# Designing a minibinder for a DUF1508 protein

The target is a DUF1508 domain-containing protein from Bacillales.

Target sequence: MLELVKDIYSPSKAYKVEINKRSRDGLLEIDAYFWDSKWETWLQTSTGFSLTDNIDRAMAIAKEKLRVCSGEIIE

Starting binder sequence: NNKGLNISPREFRFLLKVSAEREIAELGIEDYEEAARAVYRVVKRLYHKYYGPGEDEEDIRILFRHIFLEIMRAKGVAREEIEALIEKVLNQ

Folding the sequences together gives this model.
Amino acid sequence: MLELVKDIYSPSKAYKVEINKRSRDGLLEIDAYFWDSKWETWLQTSTGFSLTDNIDRAMAIAKEKLRVCSGEIIE
Amino acid sequence: NNKGLNISPREFRFLLKVSAEREIAELGIEDYEEAARAVYRVVKRLYHKYYGPGEDEEDIRILFRHIFLEIMRAKGVAREEIEALIEKVLNQ
Repeated sequence: MLELVKDIYSPSKAYKVEINKRSRDGLLEIDAYFWDSKWETWLQTSTGFSLTDNIDRAMAIAKEKLRVCSGEIIE
Repeated sequence: NNKGLNISPREFRFLLKVSAEREIAELGIEDYEEAARAVYRVVKRLYHKYYGPGEDEEDIRILFRHIFLEIMRAKGVAREEIEALIEKVLNQ
């Protein structure tokens, strides 16, 4: 089971990163997505997913993934 | 919708998901690799039905990845296992 802990969007709203906690081991999955207008849904970026057990570290990873995939300024 | 099988992207994605889940259930598929291959077959079959047999392989791969990830995450399967299964199906 996954629980959404936090999501953050790029300024343009064309990209987002989700942090989800998985119930089986409590690890946090960090996934970056882009909005695809053809299929009208969020699709995974090529940056892959990341795992961590610490929420502060997860936020740092999420921001970096968002910077990389969007090329936008993320604070 | 009967004359060109007019379907929106959202309707099509929903159809893919329920059709894939139904096929897995009806065939009694419990092995995840077998499930991944079933999802791929359903996506390809329905894509050809609605968009024609001159398939766009890239579209089929994108939709397979999206639908299979959604199905398996709902089952609680670890993300690293899902990615390995996707790679296995798409690189065969």

Every structure here is computed, and every effect on binding reflects how a prediction model rates the interface, with nothing measured.

## Around the target's Trp39 and Thr41

What does Pro9→Trp + Tyr47→Glu do to the starting binder? Pro9, in helix 1, rests against the target's Trp39 and Glu40, and Tyr47, in helix 2, also meets Trp39. The result is a large predicted loss, with no reliable binding pose. Added bulk at one position or a charge replacing an aromatic ring at the other could spoil the fit.

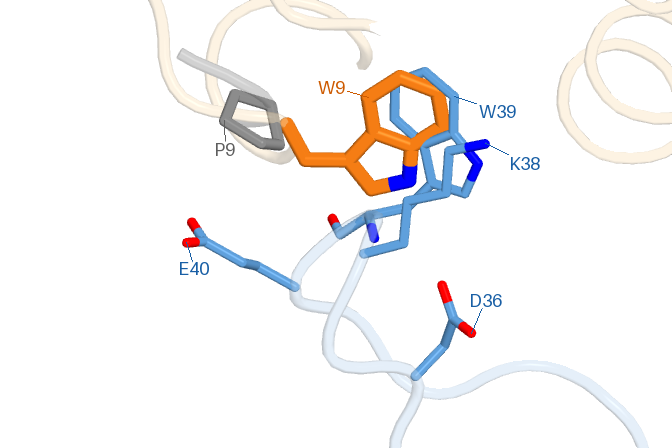
Pro9→Trp, overlaid on the earlier pose near target Lys38, Trp39 and Glu40, with the old side chain gray, the new one orange and target residues blue. Each close-up shows one of several predicted models, with close polar atoms joined by dashes; the discussion ignores those that don't recur across predictions.

How does Phe12→Val + His66→Thr fare? Phe12 lies against the target's Trp39, while His66, in helix 3, covers target Thr41 and Leu43. This variant is far inferior by the score and cannot be placed with confidence. Both smaller side chains may leave gaps, though their effects cannot be separated.

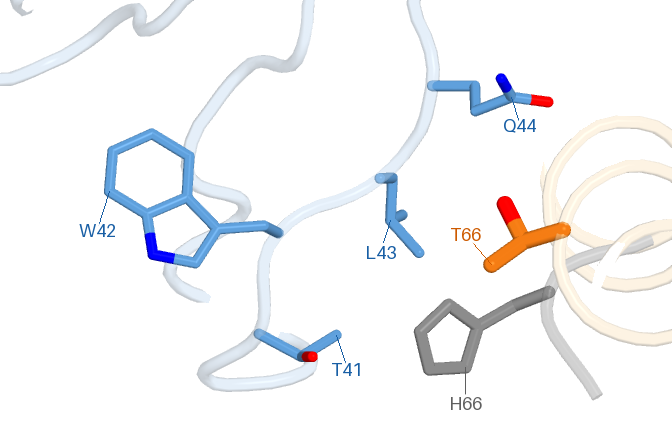
His66→Thr beside target Thr41, Trp42, Leu43 and Gln44.

What about Arg13→Leu + Asp56→Ser? Arg13 hydrogen-bonds to the backbone of target Trp39 and Glu40 and leans on Thr41, while Asp56 is a loop residue without lasting target contact. The score is about level, so the starting binder remains the working design. Leu13 gives up the hydrogen bonds but still meets Thr41, which may be enough. Elsewhere, binder His66 leaves Thr41 and binder Arg79 gains a salt bridge to target Glu29.

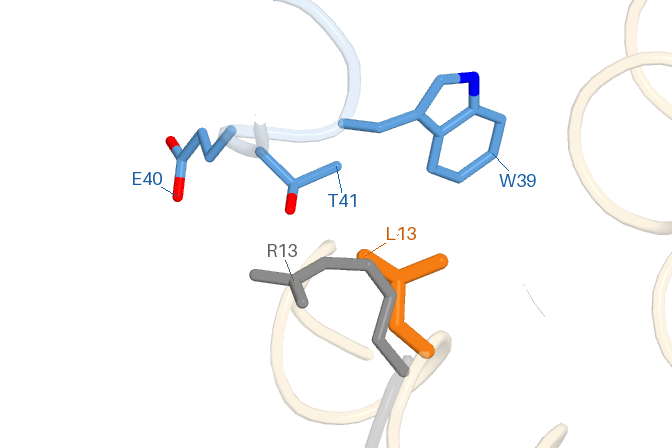
Arg13→Leu beside target Trp39, Glu40 and Thr41.

What happens with Pro9→Leu alone, against the target's Trp39 and Glu40? It brings a large predicted loss and no dependable pose. Together with the tryptophan variant, this suggests that the site needs proline's compact ring, or the shape it gives the start of helix 1.

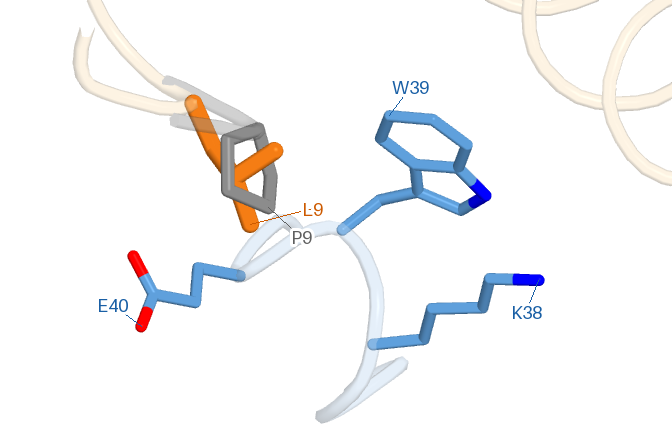
Pro9→Leu near target Lys38, Trp39 and Glu40.

How does Asp59→Tyr compare? In helix 3, Asp59 forms a salt bridge with the target's Lys38 and touches Trp39. The variant is inferior by the score. Tyr59 meets target Asp36 and Trp39, and new contacts appear with target Phe34, Lys38 and Gln44. These apparently cannot repay the lost charge pair, along with the loss of binder Arg13's bond to target Glu40 and binder His66's contact with target Thr41.

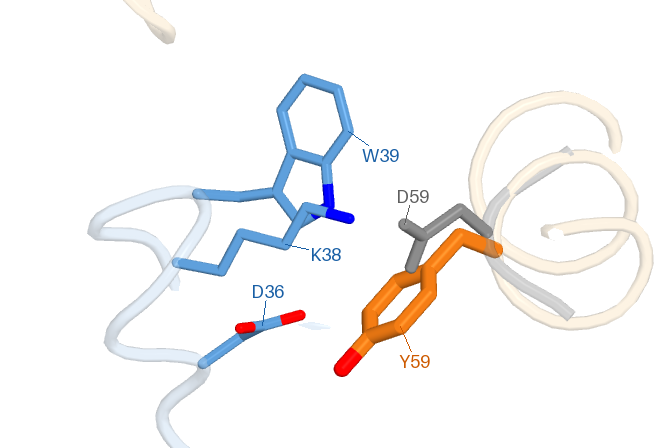
Asp59→Tyr near target Asp36, Lys38 and Trp39, with the old binder overlaid on the new pose.

## Along the target's Thr41 to Gln44 strand

Does Arg65→Asn matter, when this helix 3 arginine only grazes the target's Gln44? It gives a predicted gain and becomes the working design. Asn65 also just brushes Gln44, so the contacts do not explain the improvement.

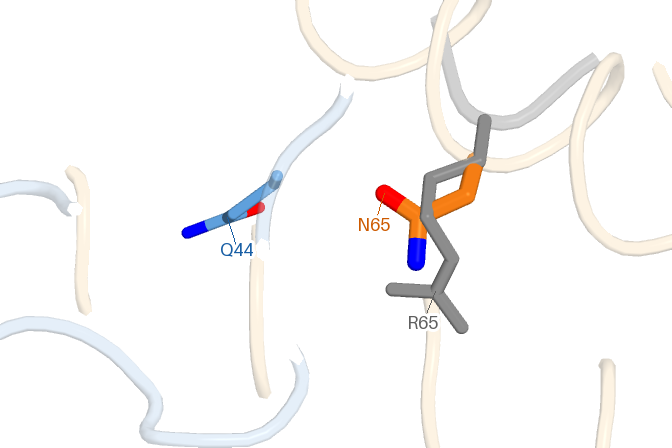
Arg65→Asn beside target Gln44.

What follows from His66→Asp, replacing the ring that covers target Thr41 and Leu43? A predicted loss. Asp66 still reaches Leu43 but no longer Thr41. A short, charged side chain probably suits this uncharged patch less well than a ring, which also fits the earlier threonine variant.

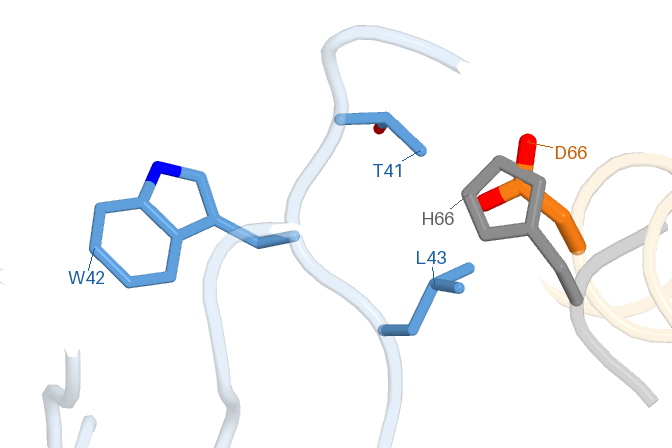
His66→Asp beside target Thr41, Trp42 and Leu43.

And Arg13→Asn, at the residue that bonds to the target's backbone and leans on Thr41? It is inferior by the score. Asn13 keeps the bond to target Trp39 but loses Glu40 and Thr41. Binder His66 gains a hydrogen bond to Thr41, while binder Arg73 loses its salt bridge to target Glu29. Since the leucine variant held level without either backbone bond, packing against Thr41 may be what counts at position 13.

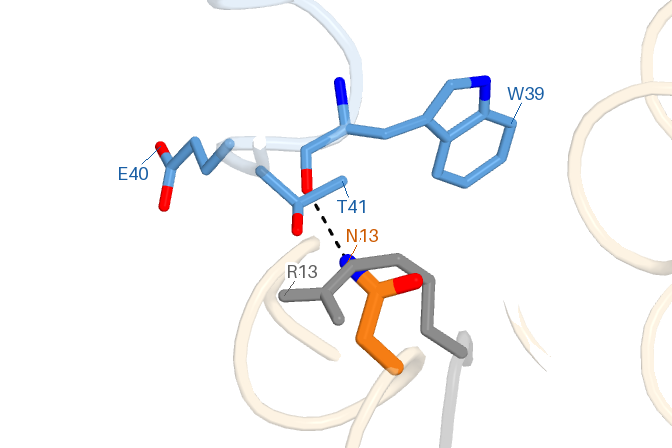
Arg13→Asn beside target Trp39, Glu40 and Thr41.

## Helix 2 and the region facing the target's Glu29

What does Ala35→Met + Arg41→Asp do, at helix 2 positions with no stable target contact? The pair produces a predicted loss. Neither new residue engages the target, so any explanation is indirect, perhaps involving the binder's own packing or charge.

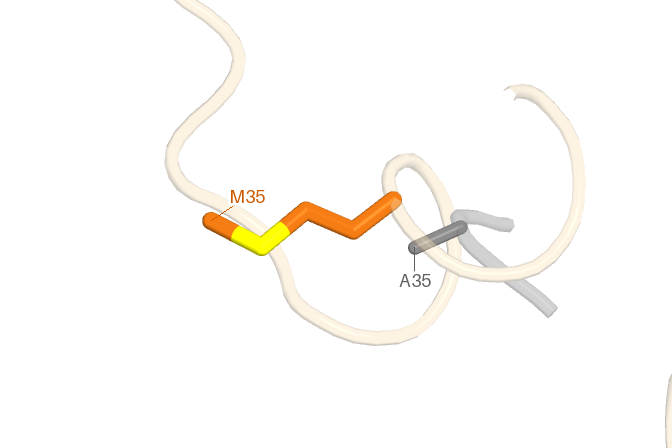
Ala35→Met, with no target residue near enough to show.

How does Phe12→Trp + Arg79→Met turn out? Phe12 sits against the target's Trp39. Arg79, in helix 4, lies along target Glu29 and Phe49, makes a salt bridge with Asp31 and hydrogen-bonds to Gln44. The variant is far inferior by the score, with no trustworthy pose. Methionine cannot replace arginine's charged bonds, and tryptophan may crowd position 12, so either could be responsible.

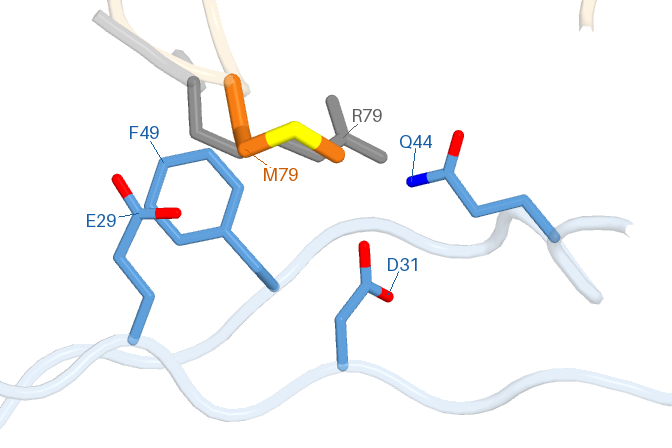
Arg79→Met near target Glu29, Asp31, Gln44 and Phe49.

What comes of Lys75→Glu + Ala78→Pro? Lys75, in helix 3, has no regular target contact, and Ala78, in the following loop, skims the target's Arg22. This is a predicted gain, and both changes join the working design. Pro78 settles against target Arg24, while Glu75 makes no lasting contact. Proline may stiffen the loop, and the added negative charge may suit the target's arginines, but neither change is tested alone.

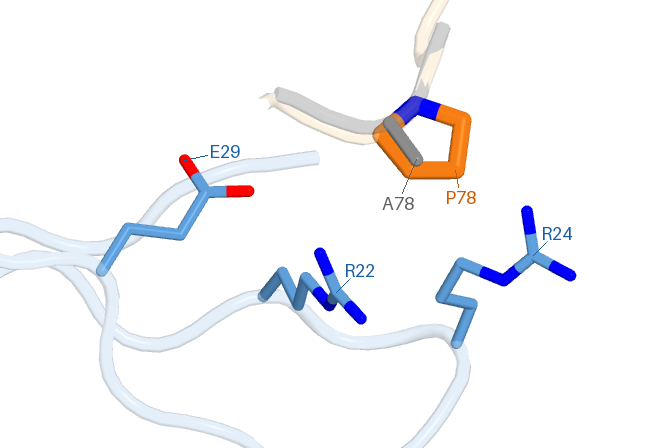
Ala78→Pro near target Arg22, Arg24 and Glu29.

Where does Leu63→Met + Pro78→Ile lead? Leu63, in helix 3, meets the target's Trp39, and Pro78 meets target Arg24. The variant is inferior by the score. Met63 retains Trp39, but Ile78 shifts to target Arg22. Binder His66 and Arg79 also stop packing against target Thr41 and Glu29, respectively. A looser loop or a more flexible side chain at 63 might unsettle the fit.

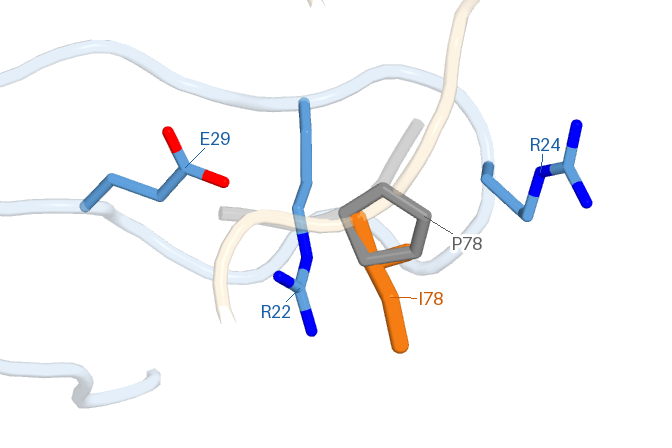
Pro78→Ile near target Arg22, Arg24 and Glu29.

What does Arg79→Glu do alone? The arginine bonds to the target's Glu29, Asp31 and Gln44 and rests on Phe49. Reversing its charge causes a large predicted loss and leaves no credible pose. Glutamate would face two acidic target residues, so repulsion is likely. The methionine variant is also consistent with a need for positive charge here.

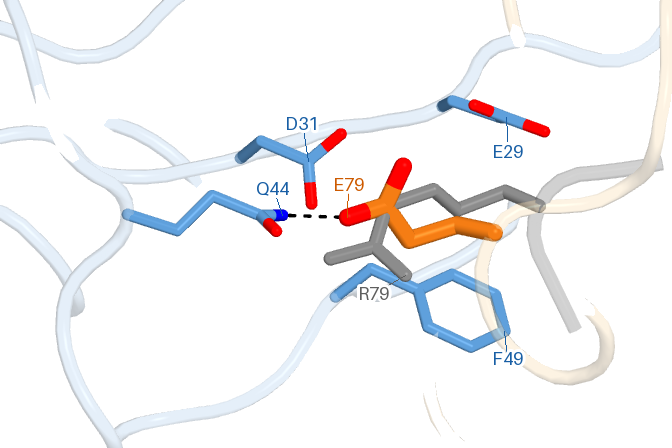
Arg79→Glu near target Glu29, Asp31, Gln44 and Phe49.

## The target's Gln44 and Phe49

How does Leu69→Asn + Glu83→Asp perform? Leu69, in helix 3, lies against the target's Gln44, and Glu83, in helix 4, against target Phe49. The variant is superior by the score, and both changes are carried forward.

Asn69 now hydrogen-bonds to Gln44, as does binder Asn65, while Asp83 hardly reaches Phe49. Binder Arg79 trades its Gln44 bond for packing, and binder Arg73 loses a hydrogen bond to target Tyr33. Amides plausibly partner glutamine better than leucine does, although the gain belongs to the pair.

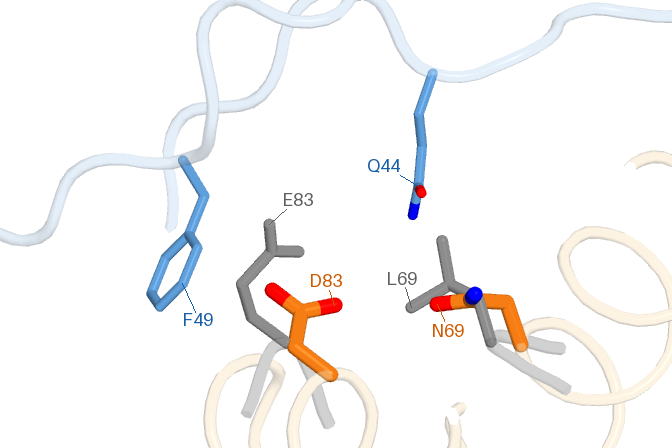
Leu69→Asn + Glu83→Asp beside target Gln44 and Phe49.

## The target's Trp39 and the binder's outlying positions

What is the effect of Tyr51→Phe + Asp56→Gly? Tyr51, in helix 2, touches the target's Trp39, while Asp56 has no stable contact. The score is essentially unchanged, and the working design stays. Phe51 still meets Trp39 and Gly56 stays clear, suggesting that the ring matters more than its hydroxyl.

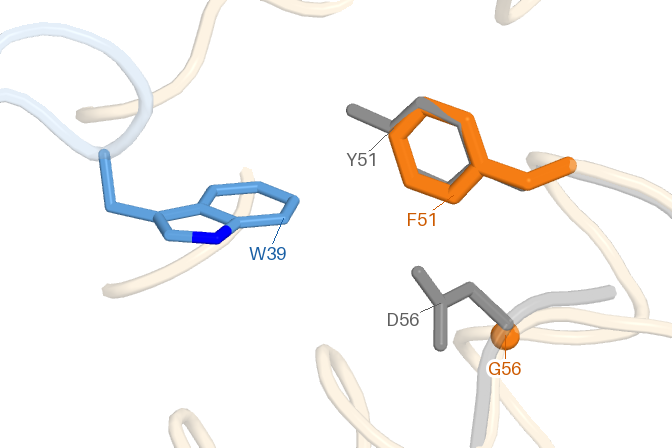
Tyr51→Phe + Asp56→Gly, with target Trp39.

Does Leu5→Glu + Ser19→Glu shift anything? Neither Leu5, in the opening loop, nor Ser19, in helix 1, holds on to the target. There is no clear predicted gain or loss, and the pair is set aside. Both glutamates stay off the interface, probably too far away for their charge to count.

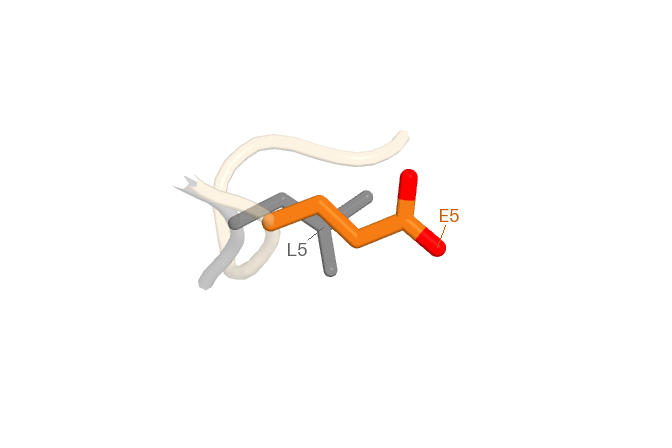
Leu5→Glu, with no target residue within range of the view.

What about Ala38→Val + Tyr51→Phe? Ala38, in helix 2, lacks a steady target contact, and Tyr51 adjoins target Trp39. The variant roughly ties with the working design and is not kept. Val38 adds no contact and Phe51 preserves the old one, again suggesting a dispensable hydroxyl.

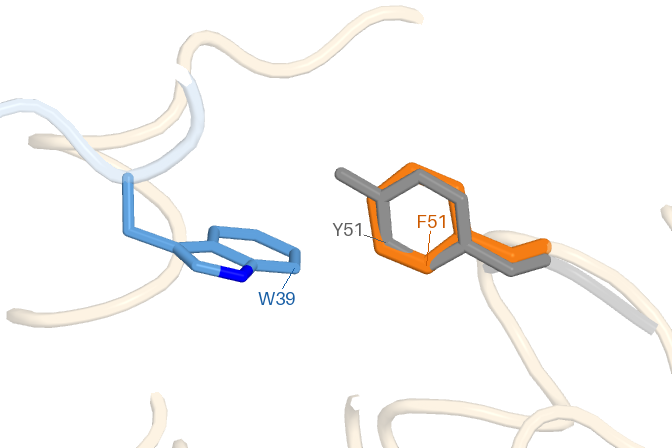
Tyr51→Phe beside target Trp39.

How does Ala35→Gln + Glu70→Gln compare, at helix 2 and helix 3 positions without lasting target contacts? It is level by the score and is not adopted. Neither glutamine engages the target, and binder Arg79 stops packing against target Gln44 at no evident cost. Position 35 can apparently hold a larger side chain.

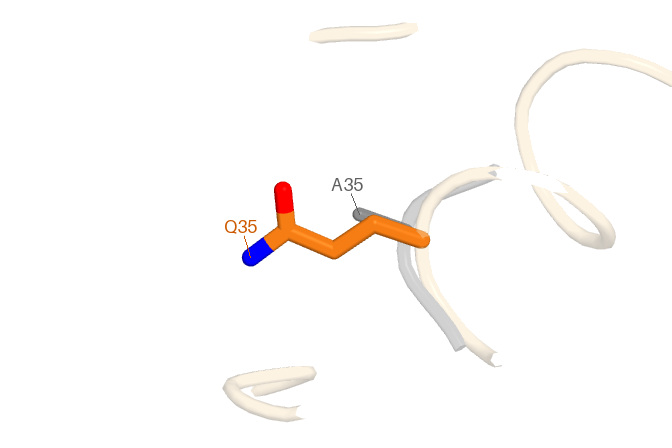
Ala35→Gln, with no target residue close enough to appear.

## Beside the target's Arg22

What does Glu80→Tyr do? In helix 4, Glu80 forms a salt bridge with the target's Arg22 and touches Phe49, while sitting near the like-charged Glu29. The change is a large predicted loss. Tyr80 keeps Phe49 but loses the salt bridge, and binder Asn65 loses its bond to target Gln44. Pairing with Arg22 seems to be worth much more than relieving the repulsion from Glu29.

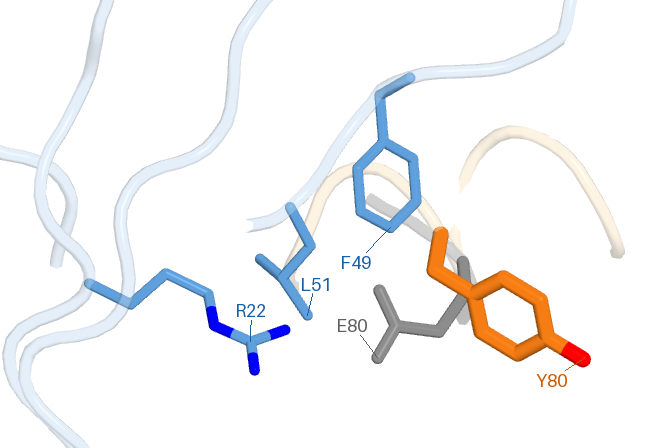
Glu80→Tyr near target Arg22, Phe49 and Leu51.

## What this target wants

The best design carries Arg65→Asn + Leu69→Asn + Lys75→Glu + Ala78→Pro + Glu83→Asp. It is far superior to the start by the score, and its interface is predicted with confidence.

Final binder sequence: NNKGLNISPREFRFLLKVSAEREIAELGIEDYEEAARAVYRVVKRLYHKYYGPGEDEEDIRILFNHIFNEIMRAEGVPREEIDALIEKVLNQ

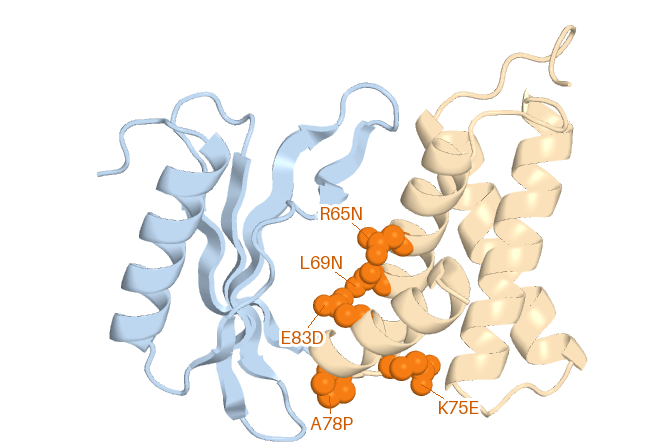
The final complex, with the target pale blue, the binder pale orange and the side chains changed from the start as orange spheres.

The predictions favor a snug, largely nonpolar enclosure for the target's Trp39, built from binder Pro9, Phe12, Tyr47, Tyr51 and Leu63, with Asp59 pairing with target Lys38 at its rim. Position 9 prefers proline to bulkier residues, while 51 accepts tyrosine or phenylalanine. Both variants that resize Phe12 fare badly, though each includes another change.

Along the target's strand, they favor arginine or leucine at binder position 13 to reach target Thr41, and histidine at 66 over target Thr41 and Leu43. Short polar replacements are best avoided at both. Asparagines at binder positions 65 and 69 suit the target's Gln44.

The remaining patch calls for matched charges. Binder Arg73 and Arg79 pair with target Glu29 and Asp31, and binder Glu80 and Glu81 with target Arg22 and Arg24, while binder Pro78 rests against that Arg24. Above all, the predictions argue against enlarging Pro9, reversing the charge at 79, or trading the salt bridges at 59 and 80 for aromatic bulk.